Editing a minibinder against a bacterial DUF2971 protein

The target is a bacterial DUF2971 domain-containing protein.

Target sequence: MSKKIKLYHYTRAEIQSIEQKGILIRTIEQTRRDFMEQYKSKLSSQAIEHFTSSWGHECEDFNIDAQHSVWFVSKRPEENCMGVFYLVSMYGGEVISMIGEGNEDSKRFLESIGEPLEVVCSIPEDDPSLVRYGNTECRLQRAVMPSEIIEINKLSCNPAKSEWKY

Starting binder: MSKREQVIELIREMIEILERALADEDFDAAAYKDEKEAEVRENFPDEPIAKKAVKMFRVAAEDTDGFGPRVVRRLKYYISLLRRQ

This is the structural model for those sequences.
């Protein structure tokens, strides 16, 4: 067996879903549809209109990249790093939160669901799905299986203060 | 030059700074973060894409190894949005 490396994924999600299913890859359309099916009844009409009027205007390159990979870093970022804050303060990954942060109702809703998480994964370093981007960033072009997750750490996150801690 | 083209050029400058920092350990992208935020605040206060771009630029400038490539891809996406208008 080839050597494995420890990789760190940051997200706001349901812990049990990650434990049971790992970290999934879904199309942008599936992610948005699943989100609206699950949460539409809890969103204000203003938030719903914001999402629906905004979605569908993204460029093809961003849509393809976001649909096919799980993002990681190979070194744990420092506390209060804004890159991690951006990933753990709002539910749904960039597909949902990049649009949702532009409306105050939707932003507050996304900050209120799920948990801010560090997911520690063990991935074969020669896995053909693993693509490196410089010294630290990498992406896995497949789902992460539950057996590849060695830790799920709940973070402290205060969206109002733009703060987070391990 | 149109406002849209001015925003595209601003975003290109952000990309160049980040790509230089990714290529050269001694180049400090963080040195540009306050300048770019001021430039957006002063020259592009009503441009939503410029505001999003400089927020992402600051993220990558503060941690280029961890977030540089991700932000560069997003900044290129913002340019493509502006060109489709």
């Amino acid at each position: 067996m080839s050597k494995k490396i420890k990789l760190y994924h940051y997200t706001r999600a349901e812990i049990q879903s990650i434990e049971q299913k790992g970290i999934l890859i879904r199309t942008i359309e599936q992610t948005r549809r699943d989100f609206m099916e699950q949460y539409k009844s809890k969103l204000s009409s203003q938030a719903i209109e914001h999402f629906t009027s905004s979605w569908g205007h993204e460029c093809e390159d961003f849509n393809i990249d976001a649909q096919h990979s799980v993002w990681f870093v190979s070194k744990r970022p420092e506390e209060n790093c804004m890159g991690v804050f951006y990933l753990v303060s709002m539910y749904g990954g960039e597909v949902i939160s990049m649009i949702g942060e532009g409306n105050e109702d939707s932003k507050r809703f996304l900050e209120s669901i799920g948990e801010p998480l560090e997911v520690v994964c063990s991935i074969p370093e020669d896995d053909p799905s693993l693509v490196r981007y410089g010294n630290t960033e990498c992406r896995l072009q497949r789902a992460v299986m539950p057996s590849e997750i060695i830790e799920i750490n709940k973070l402290s996150c205060n969206p109002a203060k733009s703060e987070w801690k391990y | 030059m149109s406002k849209r083209e001015q925003v595209i050029e601003l975003i290109r400058e952000m990309i160049e700074i980040l790509e230089r920092a990714l290529a050269d350990e001694d180049f400090d992208a963080a040195a540009y973060k306050d300048e770019k935020e001021a430039e957006v605040r002063e020259n592009f206060p009503d441009e939503p894409i410029a505001k999003k771009a400089v927020k992402m630029f600051r993220v990558a400038a503060e941690d280029t190894d961890g977030f540089g490539p991700r932000v560069v891809r997003r900044l290129k996406y913002y340019i493509s949005l502006l060109r489709r208008q």

Every structure and binding effect described here comes from a prediction model, not a laboratory test.

The first step is R70H/R73P, and predicted engagement of the target wanes. In the starting binder, R70 lies against target W71 and L87 and forms a salt bridge with E94, while binder R73 pairs with target D65. The variant cannot be placed reliably. Proline may disrupt the binder's fourth helix, which holds both positions, but the two edits cannot be judged separately.

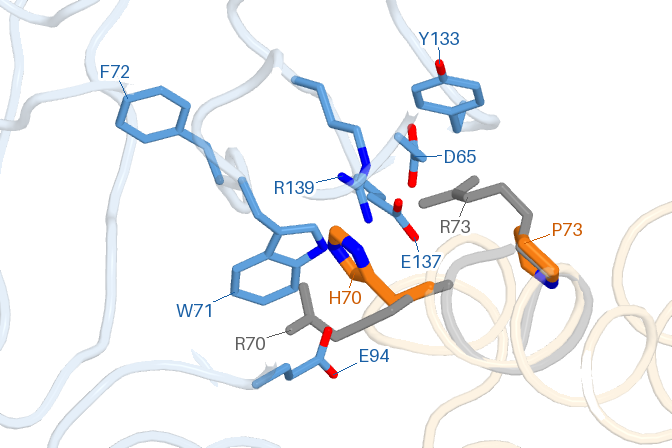
R70H/R73P laid onto the earlier design's pose near target D65, W71 and E94, with old side chains gray, new ones orange and target residues blue. Dashes in these pictures mark polar contacts in a single prediction; a bond that most other predictions lack is treated as absent in the text.

Here's what K55A does to this binder: it leaves predicted affinity about unchanged. In the third helix, the lysine only grazes target Y86, and the alanine meets target W164 instead. The long, charged side chain seems dispensable, and the starting design remains the current lead.

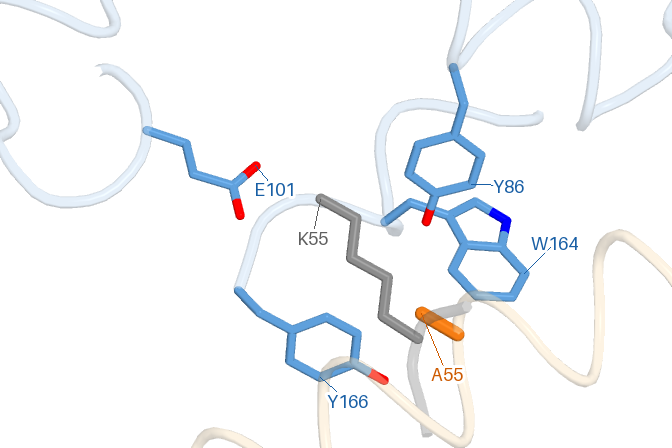
K55A with target Y86 and W164.

I'd call G66Q/R70I a predicted loser for binding. Binder G66 sits at the edge of target W71, V73, T136 and E137, and the variant has no dependable placement. Glutamine may crowd that spot, or isoleucine may be a poor substitute for R70's long reach.

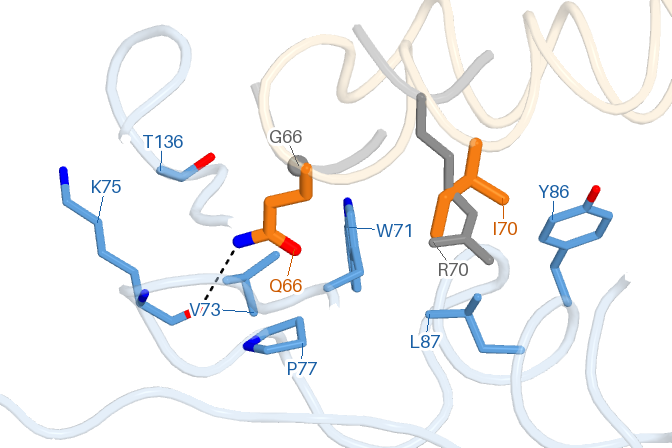
G66Q/R70I with target W71, V73, L87 and T136.

The G66S variant's modelled binding far outperforms the current lead. Serine keeps glycine's glancing contacts and also brushes target P77, while binder S80 leaves target C59. These small shifts do not explain so large a gain, though serine may steady the start of the fourth helix by limiting backbone freedom. G66S is carried forward.

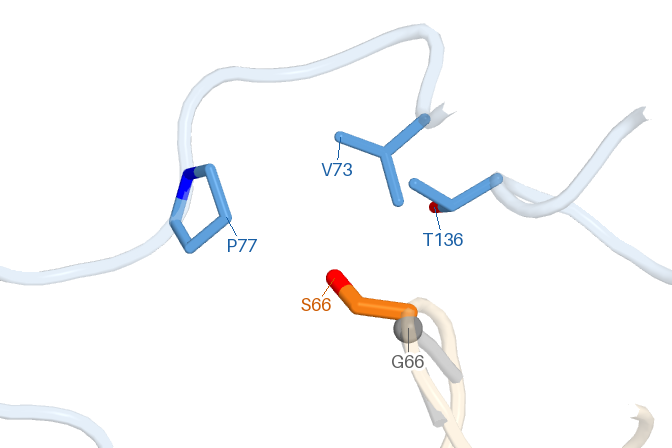
G66S with target V73, P77 and T136.

For the binder carrying F67L, predicted association is strongly disfavored relative to the current lead. Binder F67 nestles against target W71, C81, G83 and V84, whereas the leucine variant finds no convincing fit. Leucine is also hydrophobic, so the patch probably needs the ring's size and flat shape.

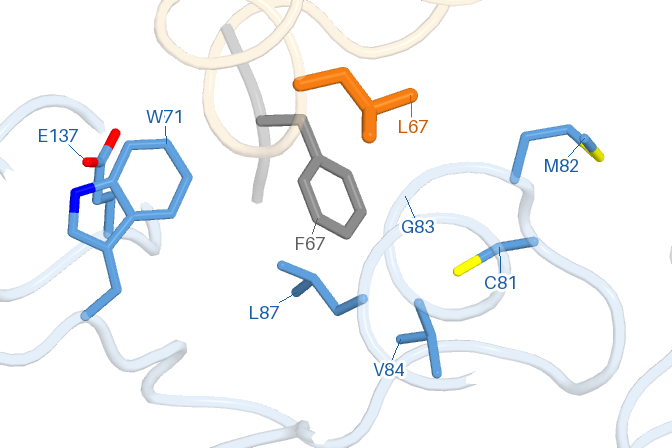
F67L with target W71, C81, G83 and V84.

Computed engagement by the F67R variant drops sharply. Again no reliable complex emerges. Arginine has ample length, but it brings a charge to a largely nonpolar patch and probably cannot fill it as the ring does.

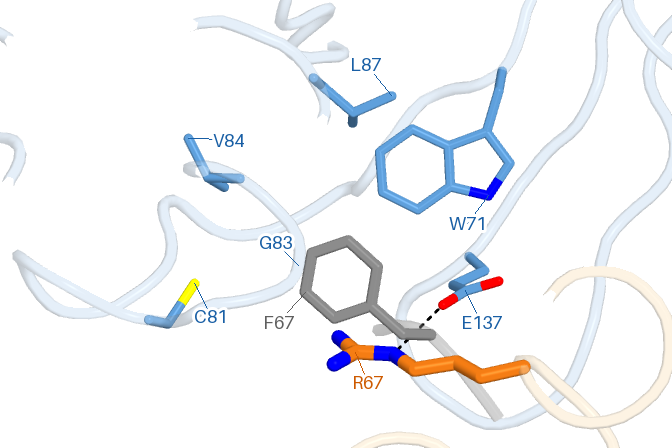
F67R with target W71, C81, G83 and V84.

As for D63W/R70P, it greatly lowers predicted affinity, leaving the binder's position uncertain. Binder D63, in a loop, only skims target P77. Binder R70 touches target W71, pairs with E94 and hydrogen-bonds through its backbone to E137. Proline lacks both the reach and the backbone NH, a plausible cause, although the bulky tryptophan may also contribute.

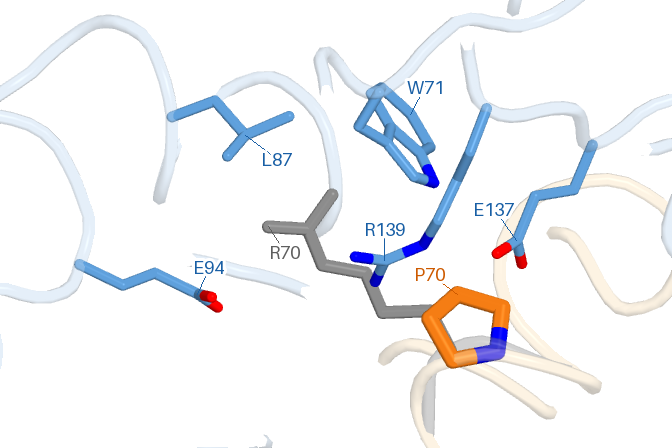
R70P, with the variant laid onto the earlier design's pose, near target W71, E94 and E137.

I'd call R73K a loser for modelled binding. In the current lead, the arginine pairs with target E137 and rests against target R139 despite their like charges. Lysine pairs with target D65 instead, and the binder loses R70's backbone bond to target E137 and P69's contact with target Y133. Positive charge alone seems insufficient, and arginine's broad, flat tip may matter.

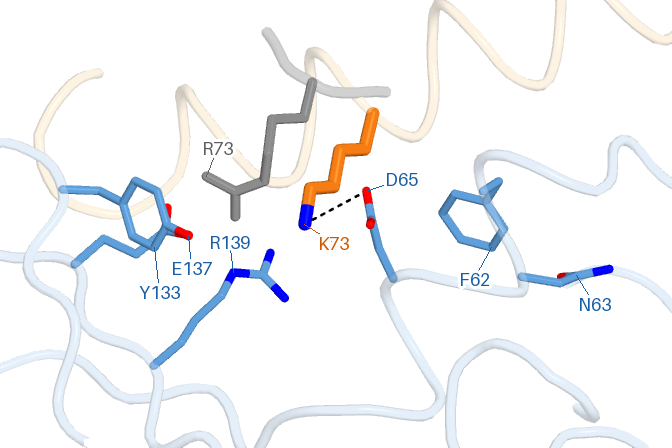
R73K with target D65, E137 and R139.

The F67I/R70V variant's predicted binding falls far short of the current lead, with no trustworthy placement. Both binder residues that touch target W71 here give way to shorter, branched ones. Losing the ring could be enough, judging by F67L, but valine's share is unknown.

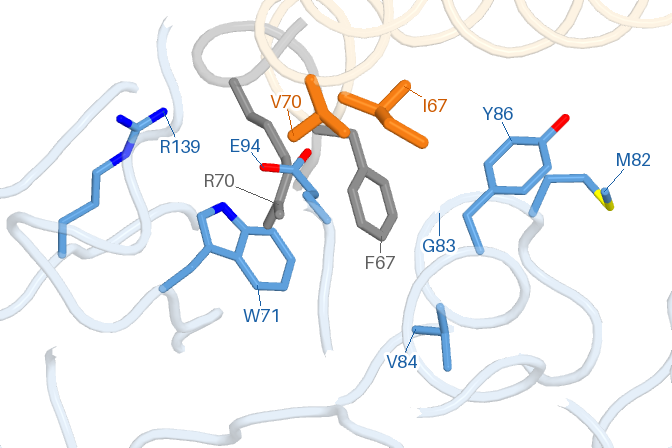
F67I/R70V with target W71, G83, V84 and E94.

For the binder carrying L81V, computed association is on par with the current lead. Leucine, late in the fourth helix, touches target D61, while valine makes no lasting contact. A nonpolar touch on an acidic residue apparently adds little, and the edit is not kept.

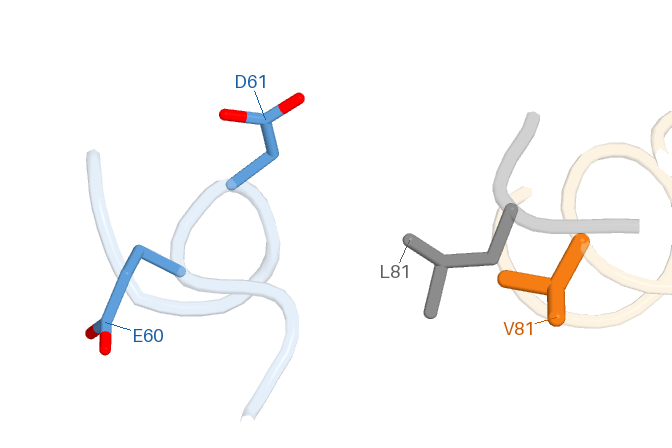
L81V with target E60 and D61.

Predicted engagement by the P69M variant intensifies. Proline lies against target Y133 and E137. Methionine keeps Y133, reaches W71 and makes a backbone hydrogen bond to E137, as binder G68 now does too. Restoring the NH that proline lacks and adding a flexible nonpolar side chain may both help. Binder F67 loses touch with target W71 and V84, and binder R73 trades its E137 salt bridge for contact with W71. P69M joins the current lead.

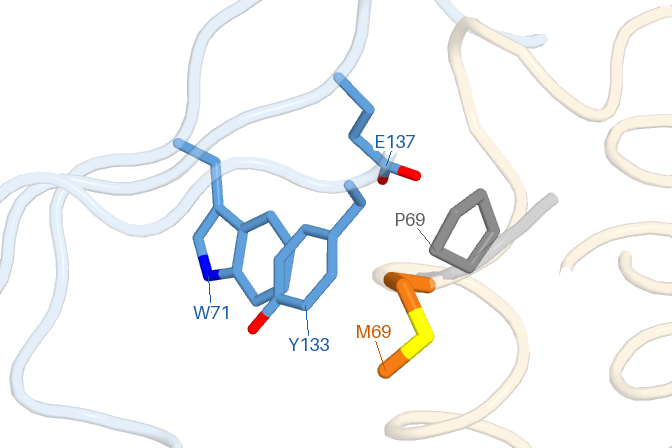
P69M with target W71, Y133 and E137.

Here's what R74K does: it leaves expected affinity about the same. Lysine keeps arginine's contact with target M98 but drops the salt bridge to target E94, suggesting that this pairing is not essential. The current lead keeps R74.

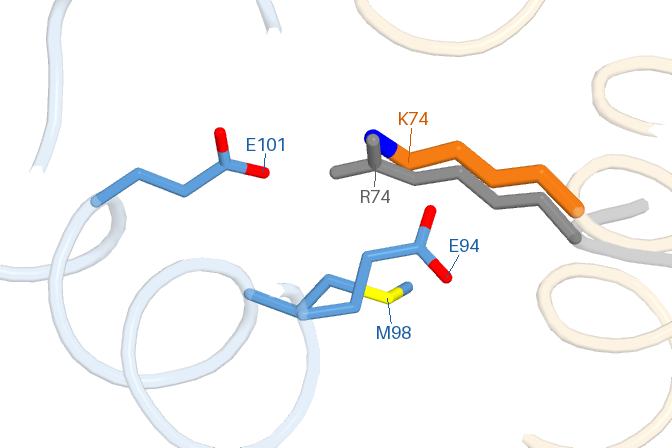
R74K with target E94, M98 and E101.

I'd call Y77Q neutral for predicted binding. Glutamine still lies against target F62 and M98 but lacks tyrosine's hydrogen bond to target E58. New contacts from binder K52 and Y78 to target E101 may compensate. A ring seems optional here, though Y77 stays.

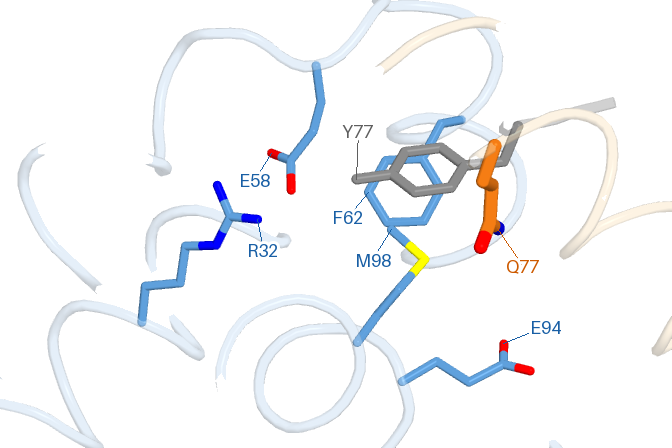
Y77Q with target E58, F62 and M98.

The G68E variant's computed binding badly underperforms the current lead. The backbone bond to target E137 survives, but the new glutamate puts a negative charge beside that acidic residue. Repulsion is the likely cost, perhaps along with lost glycine flexibility. New hydrogen bonds from binder D65 to target N135 and T136 do not rescue it.

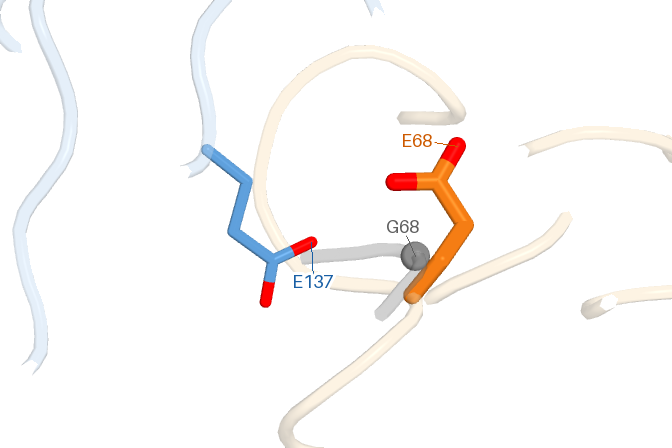
G68E with target E137.

For the binder carrying K52R/R70Y, predicted association is favored over the current lead. In the third helix, R52 keeps lysine's salt bridge to target E101 and also lies against that residue. Binder Y70 retains target W71, L87 and the backbone bond to E137, and rests against E94 in place of a salt bridge. Binder D65 gains hydrogen bonds to target N135 and T136, while binder M69 and R73 leave target W71 and binder R74 loses its E94 pairing. Position 70 apparently can do without a charge, perhaps because a large ring covers the same surface. Neither edit can be credited alone, and both are carried forward.

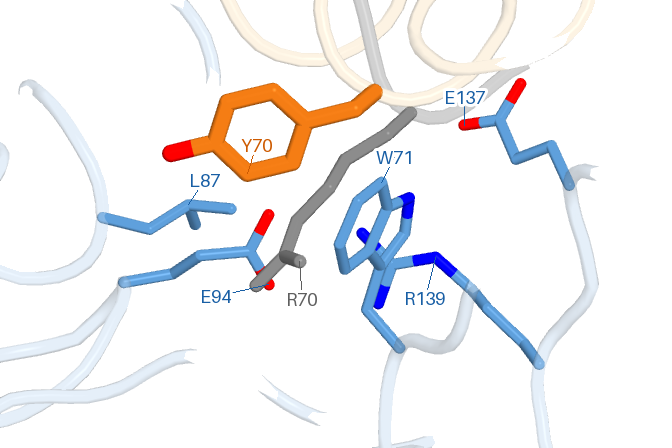
R70Y with target W71, L87, E94 and E137.

Modelled engagement by the M56P variant weakens. Proline touches target Y86 just as methionine does, but nearby binder V59 loses target G83. Distortion of the third helix is a likely cause, and a new salt bridge from binder R73 to target E94 does not make up the difference.

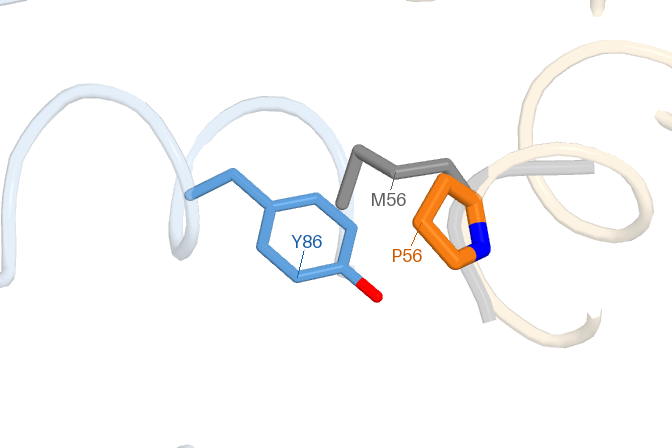
M56P with target Y86.

With E25P, predicted affinity holds roughly steady. Neither residue has a persistent target contact from this binder loop, which seems to accommodate proline. The edit is not kept.

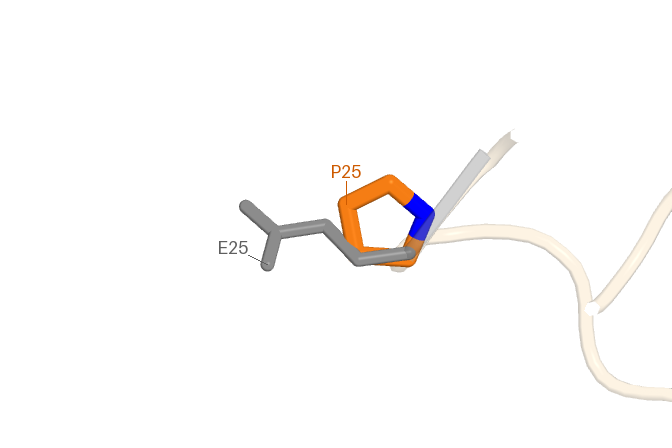
E25P, with no target residue close enough to be drawn.

The best design overall carries K52R/G66S/P69M/R70Y. Its interface is modelled with confidence, and it is predicted to bind far better than the start.

Final binder: MSKREQVIELIREMIEILERALADEDFDAAAYKDEKEAEVRENFPDEPIAKRAVKMFRVAAEDTDSFGMYVVRRLKYYISLLRRQ

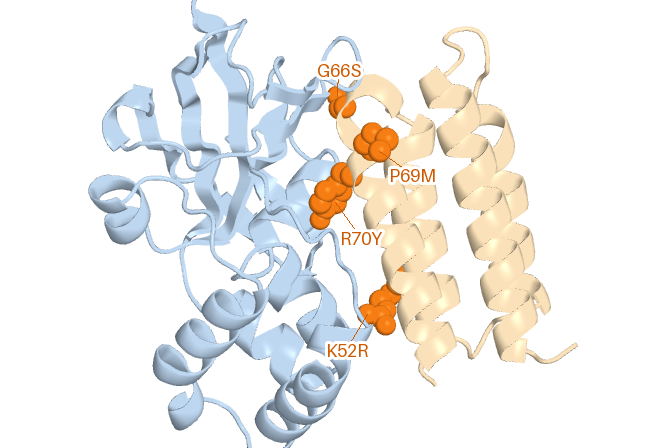
The final complex, with the target pale blue, the binder pale orange and side chains that differ from the start as orange spheres.

The predictions favor a binder anchored by the start of its fourth helix. They prefer serine to glycine at 66, phenylalanine at 67 against target W71, C81 and G83, and methionine at 69 against target Y133. Position 70 suits a large side chain, tyrosine or arginine, spanning target W71, L87 and E94. Binder G68, M69 and Y70 hold target E137 through backbone hydrogen bonds, while binder D65 bonds to target N135 and T136.

Around this core, the models favor arginine over lysine at binder 73, near target D65 and R139. The best design also sets a positive residue at 52 against target E101 and nonpolar M56 and V59 against target Y86. Binder positions 74 and 77 cover target M98 with some latitude, and 25, 55 and 81 tolerate the edits tried. The predictions argue against losing the ring at 67, placing an acid at 68 beside target E137, and introducing proline into the contacting helices.